# Nanobody variants against a Pectobacterium prophage protein

The target was a prophage protein from Pectobacterium.

Target sequence: MNGQHLEVVTCVEHANVMNKQARAVLSMWLDSLSNEAQDEEEANLVAAVLSLVAGAINHLDKATEVRNAPTSTK

Starting nanobody, numbered sequentially: EVQLVESGGGVVQPGRSLRLSCAASGFRIKYSSMHWVRQAPGKGLEWIGNILRDGSTSYNPSLKSLVTISRDDSTNTLYLQMNSLRAEDTAIYYCARSFNDRPSSDVEWMHSWGKGTLVTVSS

All structures and all effects of sequence changes were computed predictions, not measurements.

## R53K

Binder Arg53, in CDR2, hydrogen-bonded to target Asn44 and rested against Ala47. Note on R53K: predicted affinity fell sharply. No reliable binding pose emerged. Lysine kept the charge, so arginine's longer reach or flat guanidinium group probably mattered. The starting design remained the template, the base for further replacements.

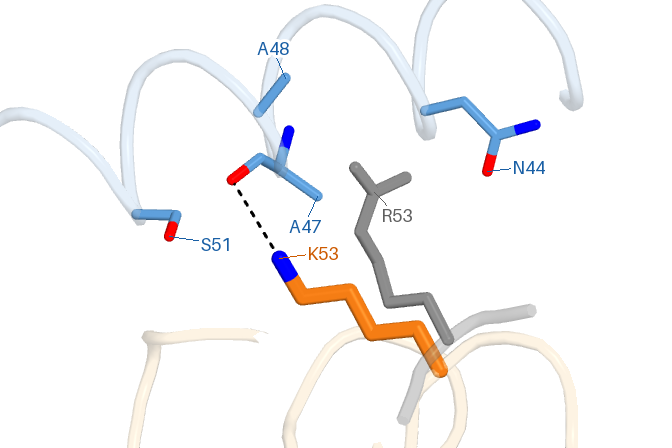
R53K near target Asn44 and Ala47, with the old side chain gray, the new one orange and target residues blue. These views use one predicted model apiece and draw its polar contacts as dashes; the discussion ignores those that don't recur across predictions.

## Y31R

In CDR1, Tyr31 lay against target Leu30 and Ala43 and hydrogen-bonded to the Ser34 backbone. Carrying Y31R, the modelled complex appeared less stable than the template's. The binder could not be placed confidently; a charged side chain may have suited this nonpolar patch poorly.

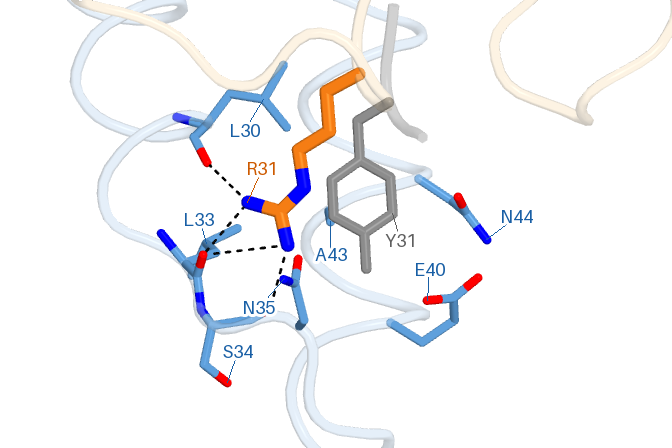
Y31R near target Leu30, Ser34 and Ala43.

## E108Y

Glu108, in CDR3, leaned on target Arg67 and formed a salt bridge with it. With E108Y engineered in, the binder was predicted to be a looser partner. Its pose was uncertain, but losing the negative charge opposite arginine was a plausible cause.

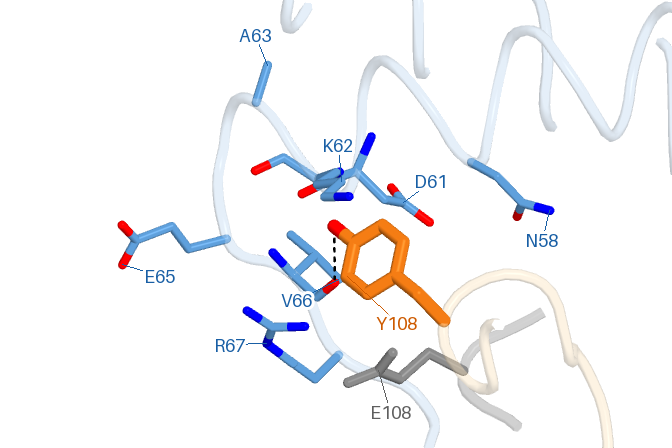
E108Y near target Lys62, Glu65 and Arg67.

## H111A

His111, in CDR3, touched target Arg23. Note on H111A: predicted affinity stayed about the same. Alanine made no consistent contact, suggesting that the histidine contact contributed little. The template kept His111.

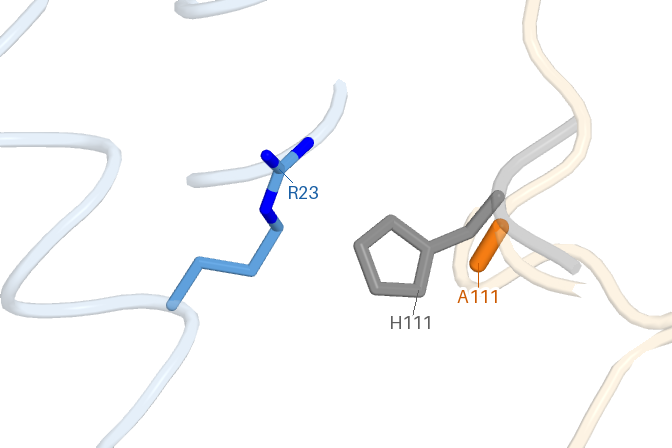
H111A beside target Arg23.

## N100Y

Asn100, in CDR3, only grazed target Ser51 and Asn58. Carrying N100Y, the modelled complex appeared more stable, and this design became the template.

Tyr100 settled against target Gly55. Glycine leaves an open patch on a helix, which a broad ring could plausibly cover. The gain came although binder Arg53 lost its hydrogen bond to target Asn44, Asp101 its packing against target Ser51, and Glu108 its salt bridge to target Arg67.

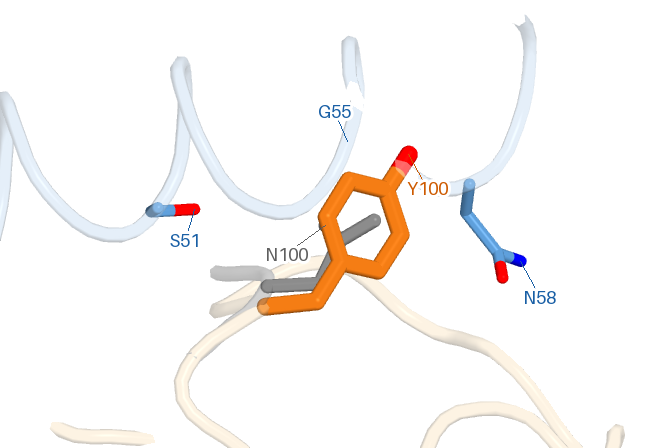
N100Y near target Ser51, Gly55 and Asn58.

## F27Y

Phe27, in CDR1, rested against target Asp31. With F27Y built in, the binder was predicted to be an essentially unchanged partner, and the template stood. Tyr27 kept the contact, so its hydroxyl seemed to add little. Binder Arg28 gained contact with target Ser34 and Arg53 regained its bond to target Asn44, without evident benefit.

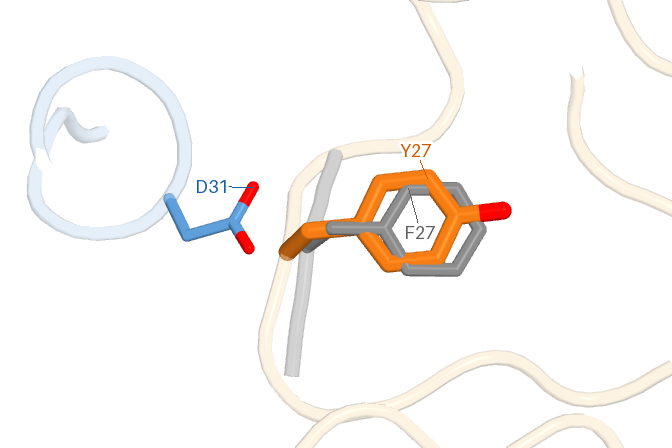
F27Y beside target Asp31.

## W109Y

Trp109, in CDR3, lay against target Gly55 and Asn58. Note on W109Y: predicted affinity improved, and the replacement joined the template.

Tyr109 contacted target Ala54 and Asn58, while binder Phe99 gained a backbone-to-backbone hydrogen bond with target Ser51. The smaller ring may have let CDR3 sit more snugly along the helix.

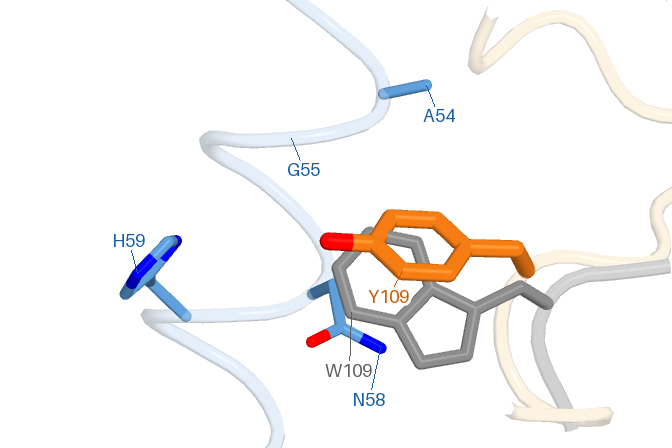
W109Y near target Ala54, Gly55 and Asn58.

## R53G

Binder Arg53 now rested on target Ala47 without the Asn44 hydrogen bond. Carrying R53G, the modelled complex appeared far less stable than the template's. No dependable pose was found. Together with R53K, this suggested that arginine's shape mattered even without that bond.

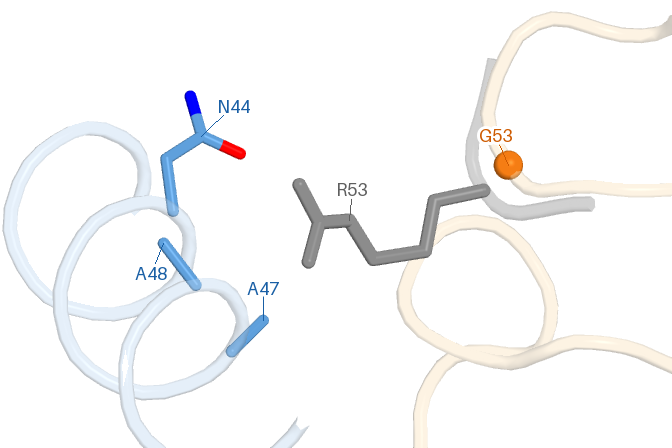
R53G near target Asn44, Ala47 and Ala48.

## F99T

Phe99, in CDR3, contacted target Arg23, Ser27 and Leu50, besides its backbone bond to Ser51. With F99T introduced, the binder was predicted to be a much looser partner.

Thr99 kept only the Leu50 contact, probably being too short to span the site. Elsewhere, binder Arg97 lost its salt bridge to target Asp31, and Arg28 its contact with target Asn35. New contacts from binder Arg28, Val107 and Glu108 did not compensate.

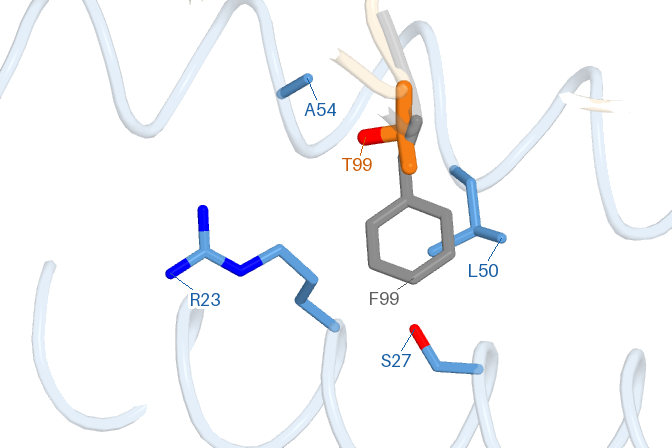
F99T near target Arg23, Ser27 and Leu50.

## F27R + K30R

In CDR1, Phe27 touched target Asp31, while Lys30 only brushed target Asn35 and Glu40. Note on F27R + K30R: predicted affinity dropped steeply. Yet Arg27 formed a salt bridge with target Asp31, and Arg30 with target Glu40. The contacts did not explain the loss, and neither replacement could be blamed alone.

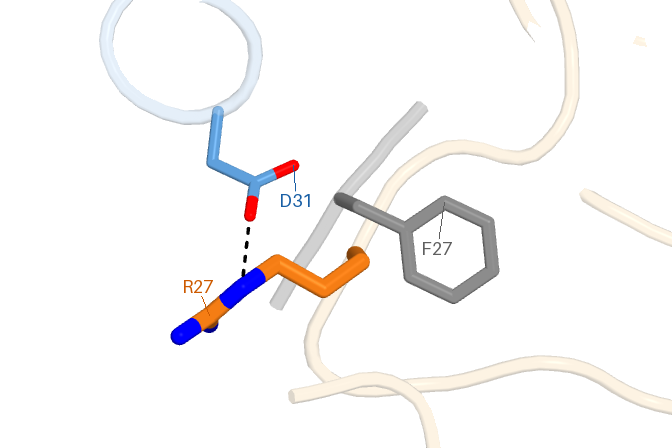
F27R beside target Asp31.

## Y100E

Binder Tyr100 covered target Gly55. Carrying Y100E, the modelled complex appeared less stable than the template's. Glu100 touched target Ala54 and Gly55 and hydrogen-bonded to Asn58, but binder Phe99 lost its backbone bond to target Ser51. Like the original asparagine, glutamate perhaps covered this patch less well than a ring.

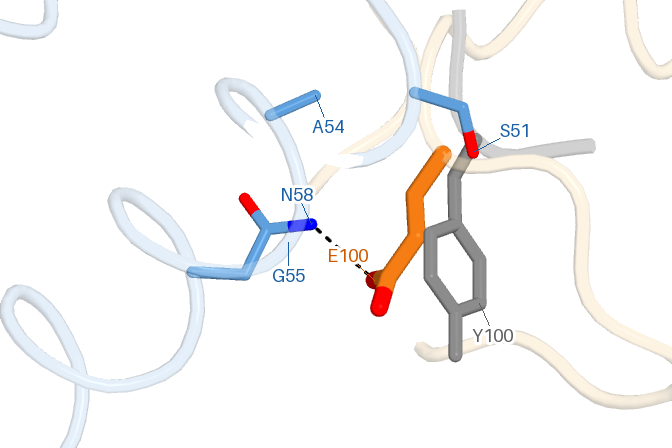
Y100E near target Ala54, Gly55 and Asn58.

## R97G

Arg97, in CDR3, formed a salt bridge with target Asp31. With R97G engineered in, a far looser partner was predicted. The binder had no trustworthy placement. Glycine removed the charge pairing and may also have made the base of the loop too flexible.

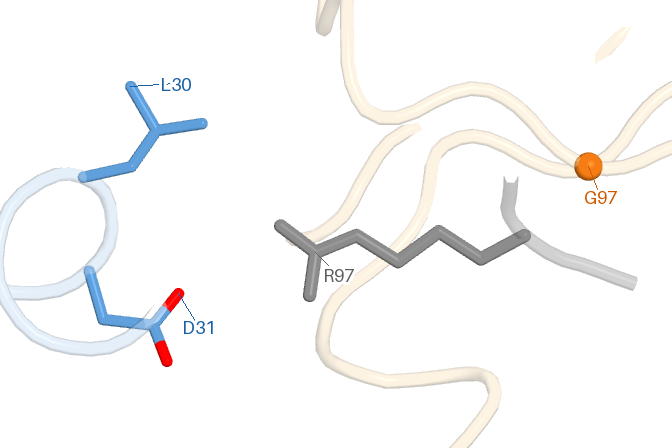
R97G near target Leu30 and Asp31.

## D101P + Y109Q

In CDR3, the Asp101 backbone hydrogen-bonded to target Ser51, and Tyr109 lay against target Ala54 and Asn58. Note on D101P + Y109Q: predicted affinity weakened greatly.

Pro101 held no lasting contact, Gln109 scarcely reached target Asn58, and binder Phe99 lost its backbone bond. Proline lacks an amide hydrogen and glutamine lacks a ring, so either or both could have contributed.

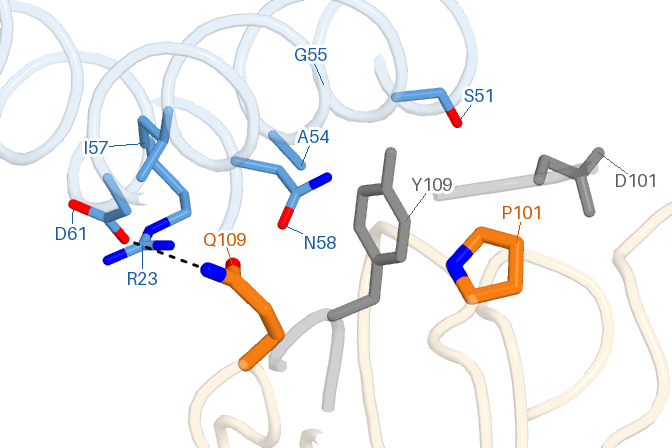
D101P + Y109Q near target Ser51, Ala54 and Asn58.

## D101Y

Binder Asp101 met target Ser51 through its backbone. Carrying D101Y, the modelled complex appeared much less stable than the template's. The pose was unresolved. Tyrosine could in principle make the same backbone bond, so its bulk or the loss of aspartate may have disturbed the loop's shape.

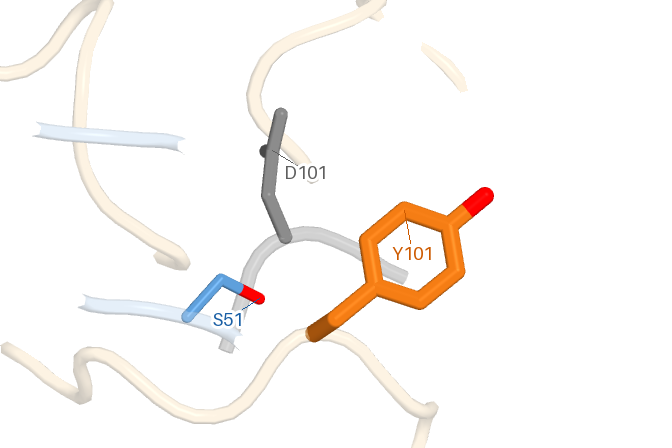
D101Y beside target Ser51.

## H111P

Binder His111 still touched target Arg23. With H111P built in, the binder was expected to be a looser partner. Pro111 made no persistent contact. Because alanine had shed the same contact without cost in an earlier template, proline's backbone constraint was the likelier cause.

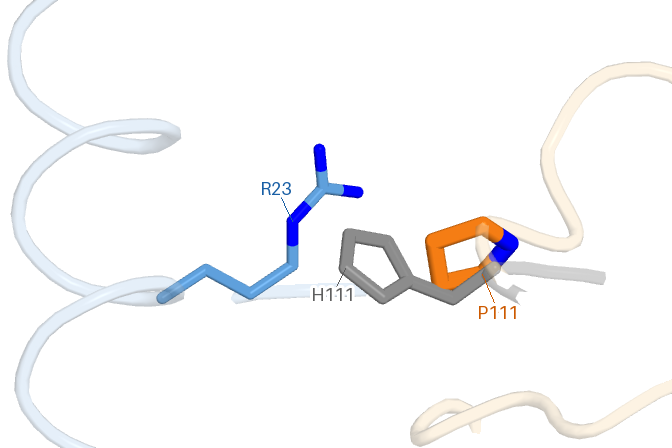
H111P beside target Arg23.

## G26R + F99L

Gly26, in CDR1, skimmed target Asp31, while binder Phe99 spanned target Arg23, Ser27 and Leu50 and bonded to Ser51. Note on G26R + F99L: predicted affinity fell far below the template's.

Arg26 remained marginal. Leu99 kept target Arg23 and Leu50 but lost Ser27 and the Ser51 bond, although binder Tyr100 gained contact with target Ala54. The parallel with F99T pointed toward the missing ring, but F99L was not tried alone.

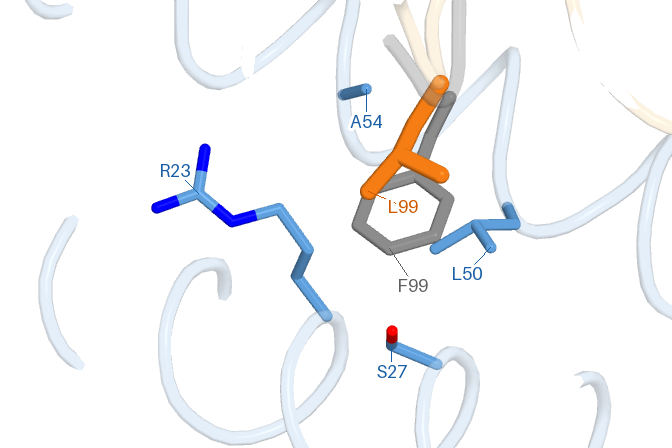
F99L near target Arg23, Ser27 and Leu50.

## G26K + R28H

In CDR1, Gly26 hardly reached target Asp31, and Arg28 rested on target Asn35, in a loop. Carrying G26K + R28H, the modelled complex appeared more stable, and both replacements entered the template.

Lys26 stayed peripheral, whereas His28 lay against target Ser34 and Asn35 and hydrogen-bonded to the Asn35 backbone. Binder Tyr31 also gained contact with target Glu40. The compact imidazole may have fitted the loop better, but the two contributions were not separated.

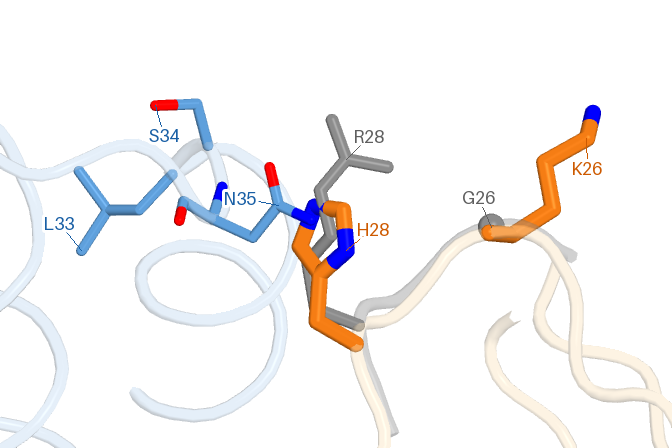
G26K + R28H near target Leu33, Ser34 and Asn35.

## G26K + R28H + N100Y + W109Y

This combination was the best design overall, with predicted binding far better than the start's.

Final sequence: EVQLVESGGGVVQPGRSLRLSCAASKFHIKYSSMHWVRQAPGKGLEWIGNILRDGSTSYNPSLKSLVTISRDDSTNTLYLQMNSLRAEDTAIYYCARSFYDRPSSDVEYMHSWGKGTLVTVSS

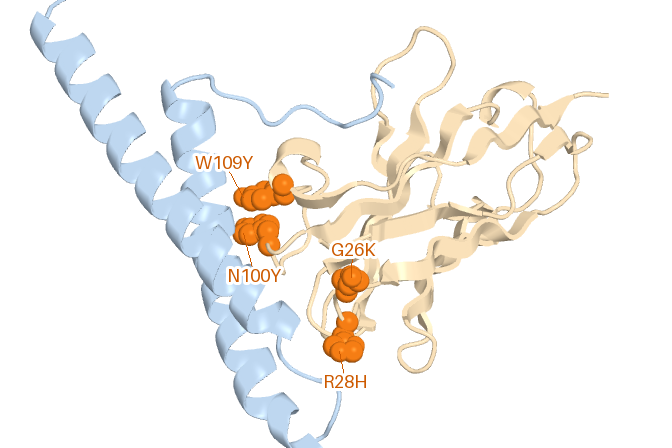
The whole final complex, with the target pale blue, the binder pale orange and side chains that differ from the start as orange spheres.

The predictions favored aromatic CDR3 side chains against the target's helices: Phe99 across target Arg23, Ser27 and Leu50, and tyrosines at binder positions 100 and 109 around target Gly55. They also favored keeping binder Arg97 opposite target Asp31, Arg53 on target Ala47, Tyr31 on target Leu30 and Ala43, Asp101 beside target Ser51, and Glu108 by target Arg67. At the target's Ser34–Asn35 loop, binder His28 was preferred when introduced with Lys26.

Binder position 27 tolerated tyrosine, and 111 tolerated alanine. The predictions argued against shrinking Phe99, replacing Arg53 even with lysine, and placing glycine at 97, glutamate at 100, tyrosine at 101 or proline at 111. They also disfavored paired arginines at 27 and 30, despite the added salt bridges.